# Tuning a nanobody against an FMN reductase-like protein

The target is an NADPH-dependent FMN reductase-like domain-containing protein from Alphaproteobacteria. Our 119-residue nanobody sits on a site formed by a helix, neighboring loops and both ends of the target chain.

Target sequence: MRTLRIAVLVGSARPGSLNRSLAAAMMRLASEDLSFAVPLIDDLPLFDQDVLAAGLPPQVRRLWTEIDAVDGVLIVTPEHNRSITALLKNALDWLSRPAGANAWTGKPVAIAGASAGRLGTVAAQQHLRAILGYLDMPTMGQPEVYLTLTPGLITPDGEITDATTKAFLLGYMQKFHRWIRHHAKAAEPAQA

Starting nanobody: QVQLQESGGGLVQAGGSLRLSCAASGFTDDISSAGWYRQAPGKEREFVAWISANGWTNYADSVKGRFTISRDNAKNTVYLQMNSLKPEDTAVYYCARRVKYGGYIYDYWGQGTQVTVSS

Predicted starting complex, target first:
């Protein structure tokens, strides 16, 4: 059994963001059979068809290659105006182009989110599921992570201070591992 | 039958160079992405280098500036040029090819070639 490589896309660039802390906590809880990278997505220019036609920007080329190489994606997003962030949408847009070179297609994915509010990013995640469906990404359906983060629930380095929340996220990461492995199992082994 | 055959491994002194090759046969789909992984004794298989279908490359931090991945589509072969080798680079090196077909991702792996870097 080989280590599965996971790209974690955090929908916020801010160093102290709730969703960076949530991503750190989820990565700490994961099996050693998952290896994580957190690619930069805040260095991308805004998607522009004319920019694409003139040649892929180096930052987009970098991200495309990073996503192409992984076994799965974990998206951890805040909710801005009842949707995902402009930052995250821009990354999704860029790597869906050009036609025939879509980095997303077939890549299994799961979603999590946290906010200070009661909705826990539920509206953003519903919009995101429609986007991922169009991108043809196998998306883990259950369980769903709509986390309300109170102060101190997750430390900046990813420690979870509530046992119930920790157990829930541990179970989520175990299911996520099985989800990615299932879709890697659908691919033929090198000897098949 | 898809087959990947690595070659070019061996024993080399620190500071030396090796060039690994990965020849593919039996592919019926378009060539797409390929890469190299390595596994040292007692460790998990780790990423080394990746080259996309359109020629873009990505490297592990530990090998940046020392290793270069390339390919020759006419020969259906992927290469890893390894320069300034260190004892820490000692491992079995595996070639991988990634193909997308029917909405699925298929990864094909070679059998591995040993690289040993002595002090």
């Amino acid at each position: 059994m080989r280590t599965l490589r996971i790209a974690v896309l955090v929908g916020s660039a801010r160093p102290g963001s709730l969703n960076r802390s949530l991503a750190a906590a989820m990565m700490r809880l994961a099996s050693e059979d998952l290896s994580f990278a957190v690619p930069l997505i805040d260095d991308l220019p805004l998607f522009d068809q004319d920019v694409l036609a003139a040649g892929l920007p180096p930052q987009v080329r970098r991200l495309w290659t990073e996503i192409d190489a992984v076994d799965g994606v974990l998206i951890v997003t805040p909710e801005h105006n009842r949707s995902i962030t402009a930052l995250l949408k821009n990354a999704l847009d860029w790597l869906s182009r050009p036609a025939g070179a879509n980095a997303w297609t077939g890549k299994p994915v799961a979603i999590a989110g946290a906010s200070a509010g009661r909705l826990g990013t539920v509206a953003a995640q519903q919009h995101l599921r429609a986007i991922l469906g169009y991108l043809d990404m196998p998306t883990m359906g259950q369980p769903e992570v709509y986390l309300t983060l109170t102060p101190g629930l997750i430390t900046p380095d990813g420690e979870i201070t509530d046992a119930t929340t920790k157990a829930f996220l541990l179970g989520y990461m175990q299911k996520f591992h099985r989800w990615i492995r299932h879709h890697a199992k659908a691919a033929e082994p090198a000897q098949a | 039958q898809v087959q990947l055959q690595e070659s070019g491994g061996g024993l080399v002194q620190a500071g030396g160079s090796l060039r690994l090759s990965c020849a593919a046969s039996g592919f019926t789909d378009d060539i797409s992405s390929a890469g190299w992984y390595r596994q040292a004794p007692g460790k998990e298989r780790e990423f080394v280098a990746w080259i996309s279908a359109n020629g873009w490359t990505n490297y592990a931090d530990s090998v940046k500036g020392r290793f270069t991945i390339s390919r020759d589509n006419a020969k259906n072969t992927v290469y890893l040029q390894m320069n300034s080798l260190k004892p820490e680079d000692t491992a079995v090196y595996y070639c991988a090819r990634r193909v997308k077909y029917g909405g699925y991702i298929y990864d094909y792996w070679g059998q591995g070639t040993q690289v040993t870097v002595s002090s």

Every structure and change in binding here is computed, not measured.

Initially, the binder's CDR2 lies along the target helix from Arg61 to Ala69, CDR3 covers the loops, and framework residues meet the target's N-terminus. Mutations are always in the binder, and each round is compared with the parent sequence, meaning the best design so far.

## Round 1: Arg98→Glu + Asp107→Gly

In CDR3, Arg98 forms a salt bridge with target Asp71 and hydrogen bonds to the target backbone at Asp68 and Val70. Binder Asp107 pairs with target Arg2.

Following these mutations, the binder is predicted to bind far less tightly, and no reliable pose emerges. Removing both salt bridges is the likely cause, though their shares cannot be separated.

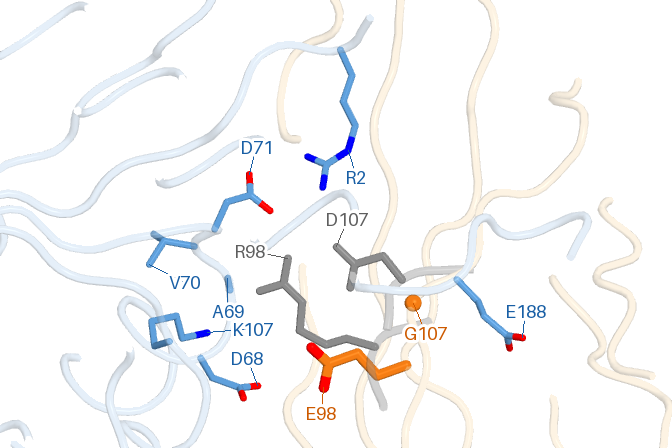
Arg98→Glu + Asp107→Gly on the parent's pose near target Arg2 and Asp71, with old side chains gray, new ones orange and target residues blue. These views use one predicted model apiece and draw its polar contacts as dashes; the description keeps to bonds found in a majority of the models.

## Round 2: Ile105→Val + Tyr108→Arg

CDR3's Ile105 rests against target Gly106 and Lys107, while Tyr108 grazes the target's C-terminal tail.

When this pair enters the parent sequence, predicted binding declines sharply, leaving no convincing complex. Valine may be too short to fill the space, or arginine may be unwelcome.

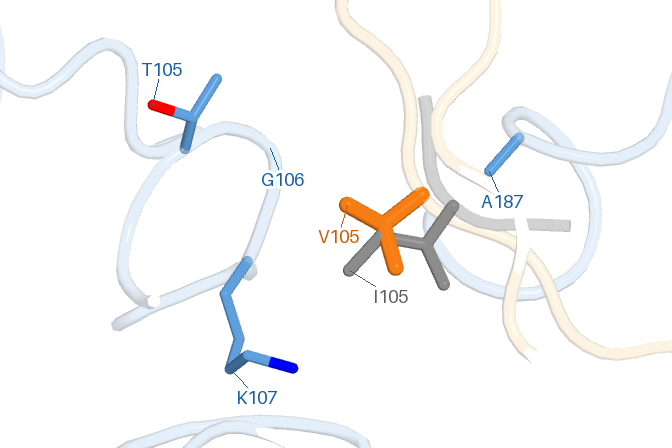
Ile105→Val beside target Gly106 and Lys107.

## Round 3: Ala53→Pro + Tyr104→Arg

Neither Ala53 in CDR2 nor Tyr104 in CDR3 touches the target consistently.

The computed effect is strongly favorable, and both mutations are kept. Pro53 only brushes target Trp64 and Arg104 finds no lasting partner, so contacts don't explain the gain. Proline restricts the backbone and might hold CDR2 in a useful shape, but either mutation could be responsible.

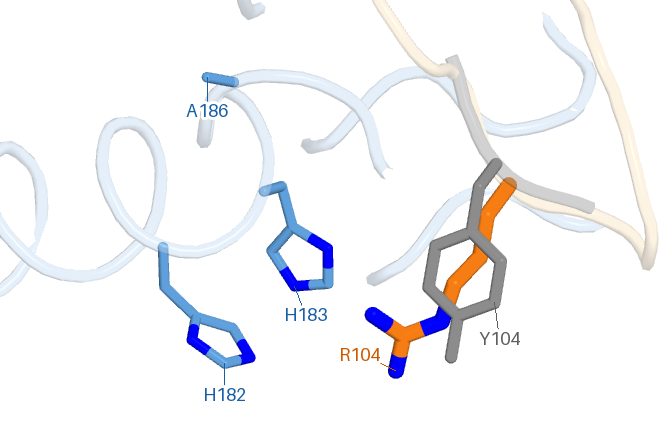
Tyr104→Arg with target His182, His183 and Ala186.

## Round 4: Asn54→Phe + Trp56→Phe

In CDR2, Asn54 just reaches target Ala101, and Trp56 lies against target Leu56, Arg61 and Trp64.

With these changes, the binder is expected to bind more tightly, and it becomes the parent sequence. Phe54 settles against target Trp64, Pro98 and Ala101, while Phe56 retains only target Arg61. Covering that nonpolar patch plausibly outweighs the contacts surrendered by the smaller ring at 56.

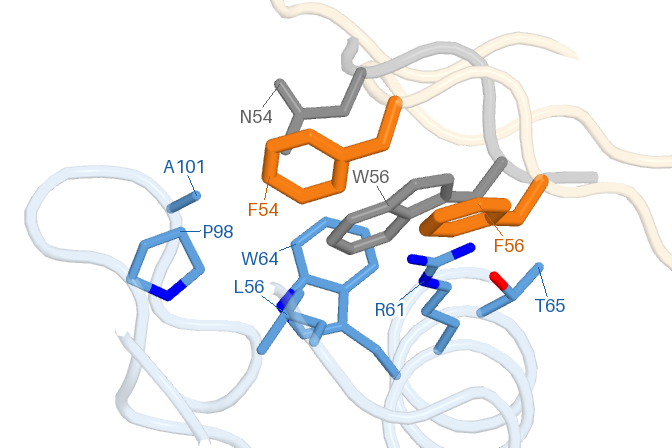
Asn54→Phe + Trp56→Phe among target Arg61, Trp64, Pro98 and Ala101.

## Round 5: Phe56→Ile + Arg98→Thr

Phe56 leans on target Arg61. Arg98 holds target Asp71 and the backbone from Asp68 to Val70.

Once these mutations are introduced, modelled binding falls steeply, with no dependable pose. Threonine lacks arginine's reach and charge, which would fit round 1, although losing the ring at 56 may also hurt.

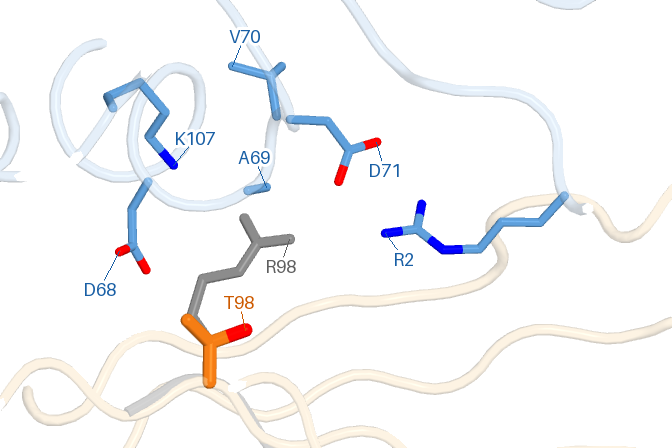
Arg98→Thr overlaid on the parent's pose, near target Asp68 through Asp71.

## Round 6: Phe54→Met + Asp107→Leu

Phe54 covers target Trp64, Pro98 and Ala101. Asp107 pairs with target Arg2 and shares a backbone hydrogen bond with target Ala187.

The prediction is strongly unfavorable. Met54 still finds target Leu56, Trp64 and Ala101, but Leu107 only skims target Arg2 and Ala187. Binder Arg98 and Lys100 also lose some backbone bonding, suggesting that much of the damage is in CDR3.

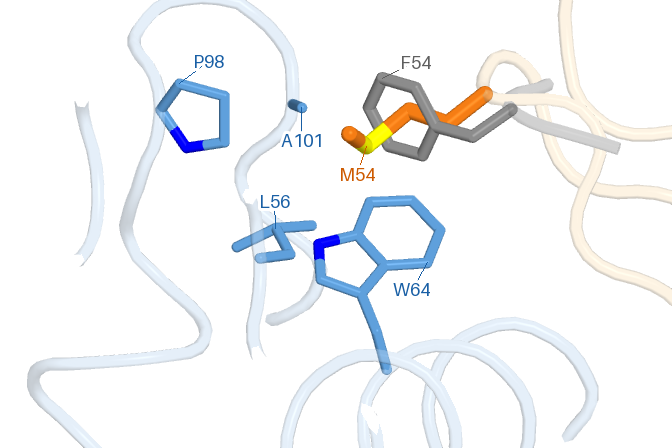
Phe54→Met with target Leu56, Trp64, Pro98 and Ala101.

## Round 7: Ile105→Leu + Tyr108→Arg

Ile105 sits on target Gly106 and Lys107, and Tyr108 now rests on target Ala187.

After this swap, the binder is predicted to hold far more weakly and cannot be placed reliably. Leucine matches isoleucine in size, so the trouble may be its branching, or the arginine shared with round 2.

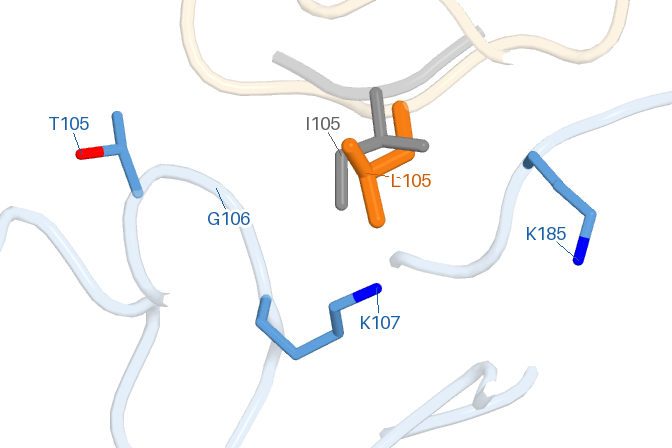
Ile105→Leu near target Gly106, Lys107 and Lys185.

## Round 8: Phe54→Tyr + Tyr106→Asp

Phe54 occupies the patch around target Trp64, while CDR3's Tyr106 contacts target Ala187.

When both are replaced, computed binding drops sharply and no clear pose remains. Burying a hydroxyl at 54 could be costly, as could exchanging a ring for a charge at 106.

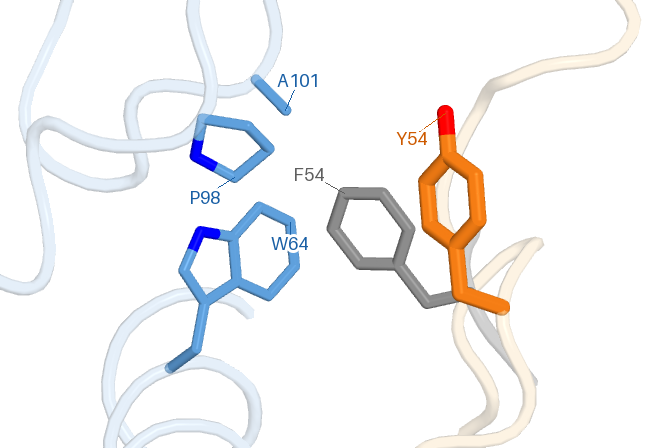
Phe54→Tyr overlaid on the parent's pose, beside target Trp64, Pro98 and Ala101.

## Round 9: Pro53→Glu + Phe56→Tyr

In the current parent sequence, Pro53 presses against target Trp64 and Phe56 against target Arg61.

The modelled effect is unfavorable. Tyr56 keeps target Arg61 and adds Thr65, but Glu53 leaves the tryptophan and merely grazes target Ala101. Losing proline's packing or rigidity is a reasonable explanation.

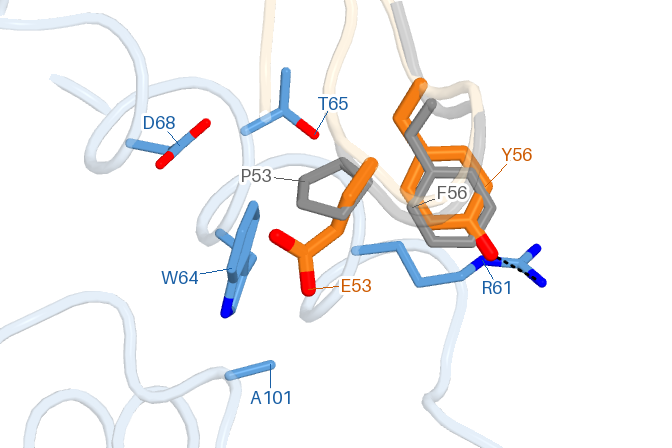
Pro53→Glu + Phe56→Tyr with target Arg61, Trp64, Thr65 and Ala101.

## Round 10: Ser33→Thr + Tyr108→Asn

Ser33 in CDR1 hydrogen bonds to target Asp68, and Tyr108 contacts target Ala187.

Following these mutations, much weaker binding is expected, without a trustworthy pose. Threonine keeps the hydroxyl, but its extra methyl might crowd the site. Alternatively, the binder may need the ring at 108.

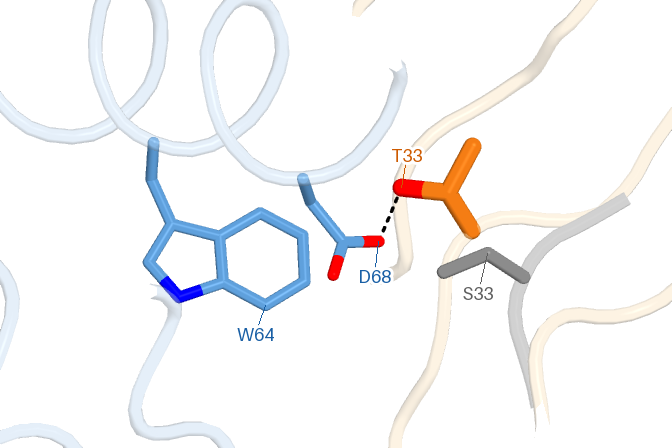
Ser33→Thr beside target Trp64 and Asp68.

## Round 11: Gly103→Ser + Tyr106→Lys

CDR3's Gly103 lightly touches target Thr105, Gly106 and Asp136. Tyr106 lies on target Ala187.

With this pair in the parent sequence, predicted binding declines. Ser103 gains a hydrogen bond to target Asp136, while Lys106 scarcely reaches target Ala187. The new bond apparently cannot repay the lost aromatic packing or glycine flexibility.

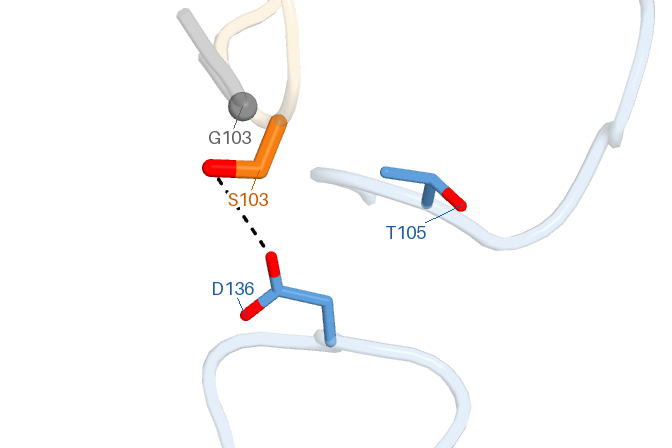
Gly103→Ser with target Thr105 and Asp136.

## Round 12: Phe27→Trp + Val99→Leu

Phe27 in CDR1 and Val99 in CDR3 have no persistent target partners.

The computed result is unfavorable. Neither replacement engages the target, and binder Glu44 even gains a bond to the backbone of target Thr3, so contacts don't account for the loss. Larger side chains might disturb the loops from within.

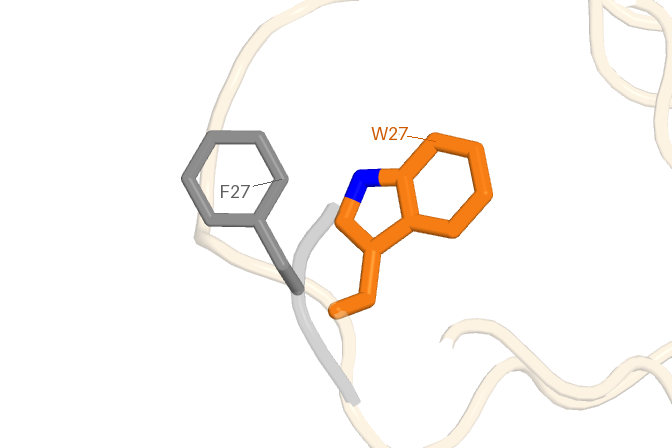
Phe27→Trp, with the parent laid onto the new pose and no target residue close enough to draw.

## Round 13: Lys100→His + Gly103→Asn

CDR3's Lys100 hydrogen bonds to the target backbone at Asn102, Ala103 and Thr105. Binder Gly103 skims the same loop.

So mutated, the binder is predicted to bind far less tightly. Its pose shifts, with His100 meeting target Trp64, Asp68 and Ala101 instead, and Asn103 brushing target Thr105. Histidine probably cannot replace a long, flexible amine among backbone carbonyls, though losing glycine may contribute.

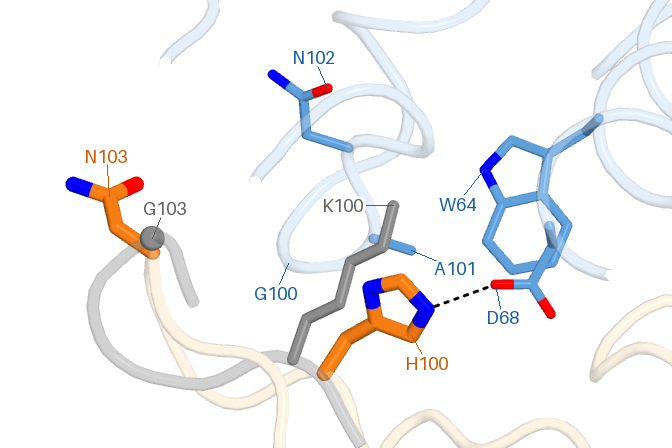
Lys100→His + Gly103→Asn near target Trp64, Asp68 and Ala101, with the parent laid onto the new pose.

## Round 14: Ile105→Leu + Tyr108→Leu

Ile105 meets target Gly106 and Lys107, and Tyr108 meets target Ala187.

When both become leucine, modelled binding declines steeply and the pose is unresolved. Arginine's charge is therefore unlikely to be the whole story in round 7. Side-chain shape may matter at either position.

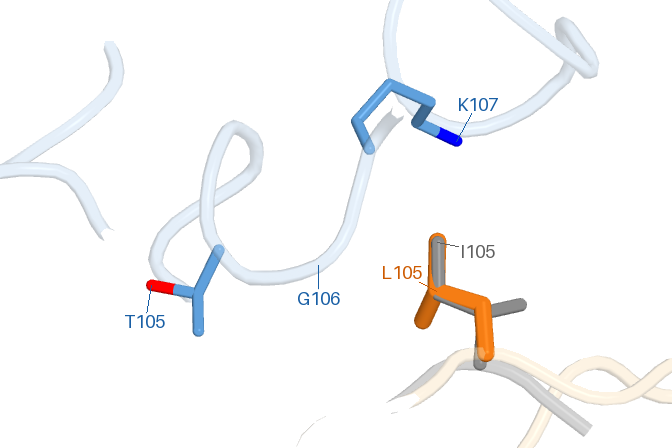
Ile105→Leu alongside target Thr105, Gly106 and Lys107.

## Round 15: Phe56→Tyr + Asp107→Phe

Phe56 contacts target Arg61. Asp107 has its salt bridge to target Arg2 and its backbone bond to target Ala187.

This combination is predicted to be strongly unfavorable. The contacts with target Arg61 and Ala187 survive, but the salt bridge disappears, and binder Arg98 trades backbone bonds at target Ala69 and Val70 for a salt bridge to Asp68. As in round 6, Asp107 may be needed to help position Arg98.

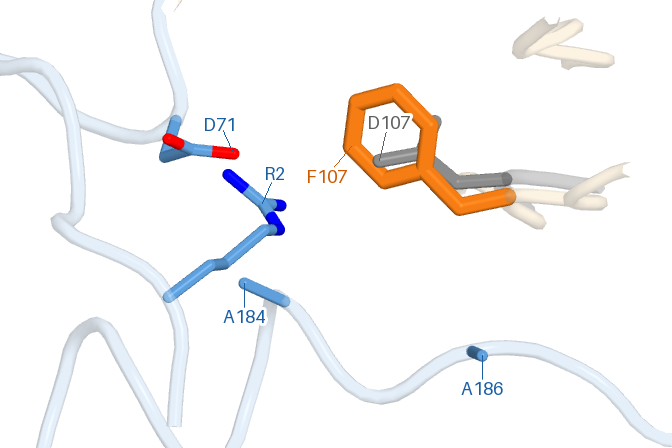
Asp107→Phe near target Arg2 and Asp71.

## Round 16: Ser52→Asp + Asn58→Leu

In CDR2, Ser52 sits against target Trp64, while Asn58 grazes target Arg5, Thr65 and Glu66.

Following these mutations, tighter binding is predicted, and both are kept. Asp52 retains target Trp64 and adds packing and a hydrogen bond with target Thr65. Leu58 makes only light contacts, now including target Ala69. The added bond is a plausible cause, but neither mutation is tested alone.

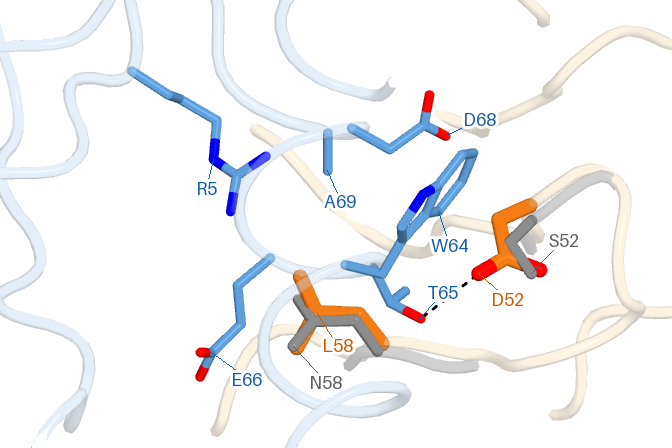
Ser52→Asp + Asn58→Leu with target Arg5, Trp64, Thr65 and Ala69.

## What the predictions favor

The best design carries Ser52→Asp + Ala53→Pro + Asn54→Phe + Trp56→Phe + Asn58→Leu + Tyr104→Arg. It is predicted to bind far better than the start, with a confidently modelled interface.

Final nanobody: QVQLQESGGGLVQAGGSLRLSCAASGFTDDISSAGWYRQAPGKEREFVAWIDPFGFTLYADSVKGRFTISRDNAKNTVYLQMNSLKPEDTAVYYCARRVKYGGRIYDYWGQGTQVTVSS

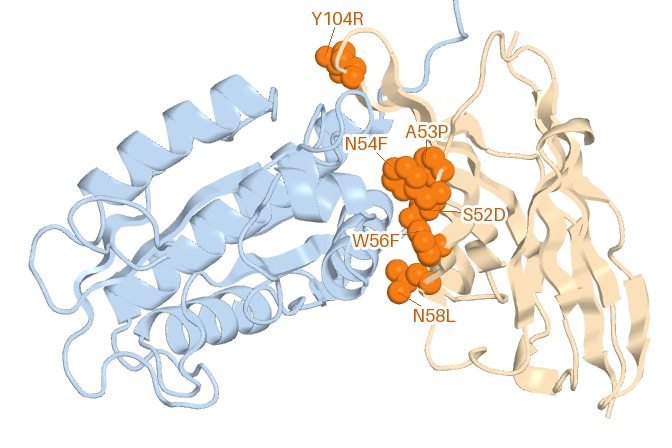
The final complex, with the target pale blue, the binder pale orange and mutated side chains as orange spheres.

Because mutations come in pairs, single-position preferences are inferences. The predictions favor a preserved polar core in the binder: Arg98 for target Asp71 and the adjoining backbone, Lys100 for the backbone around target Asn102, Asp107 for target Arg2, and Ser33 and Trp50 for target Asp68.

CDR2 appears to offer the most room for gains. The favored arrangement surrounds target Trp64 with Pro53 and Phe54, rests Phe56 on target Arg61, and gives target Thr65 a hydrogen-bond acceptor at 52.

Avoid neutralizing or reversing the core CDR3 charges, and be wary of replacing binder Ile105, Tyr106 or Tyr108, whose branched or aromatic shapes seem to suit the target's loop and tail. Every pair that alters one of them lowers predicted binding, even when the substitution looks conservative.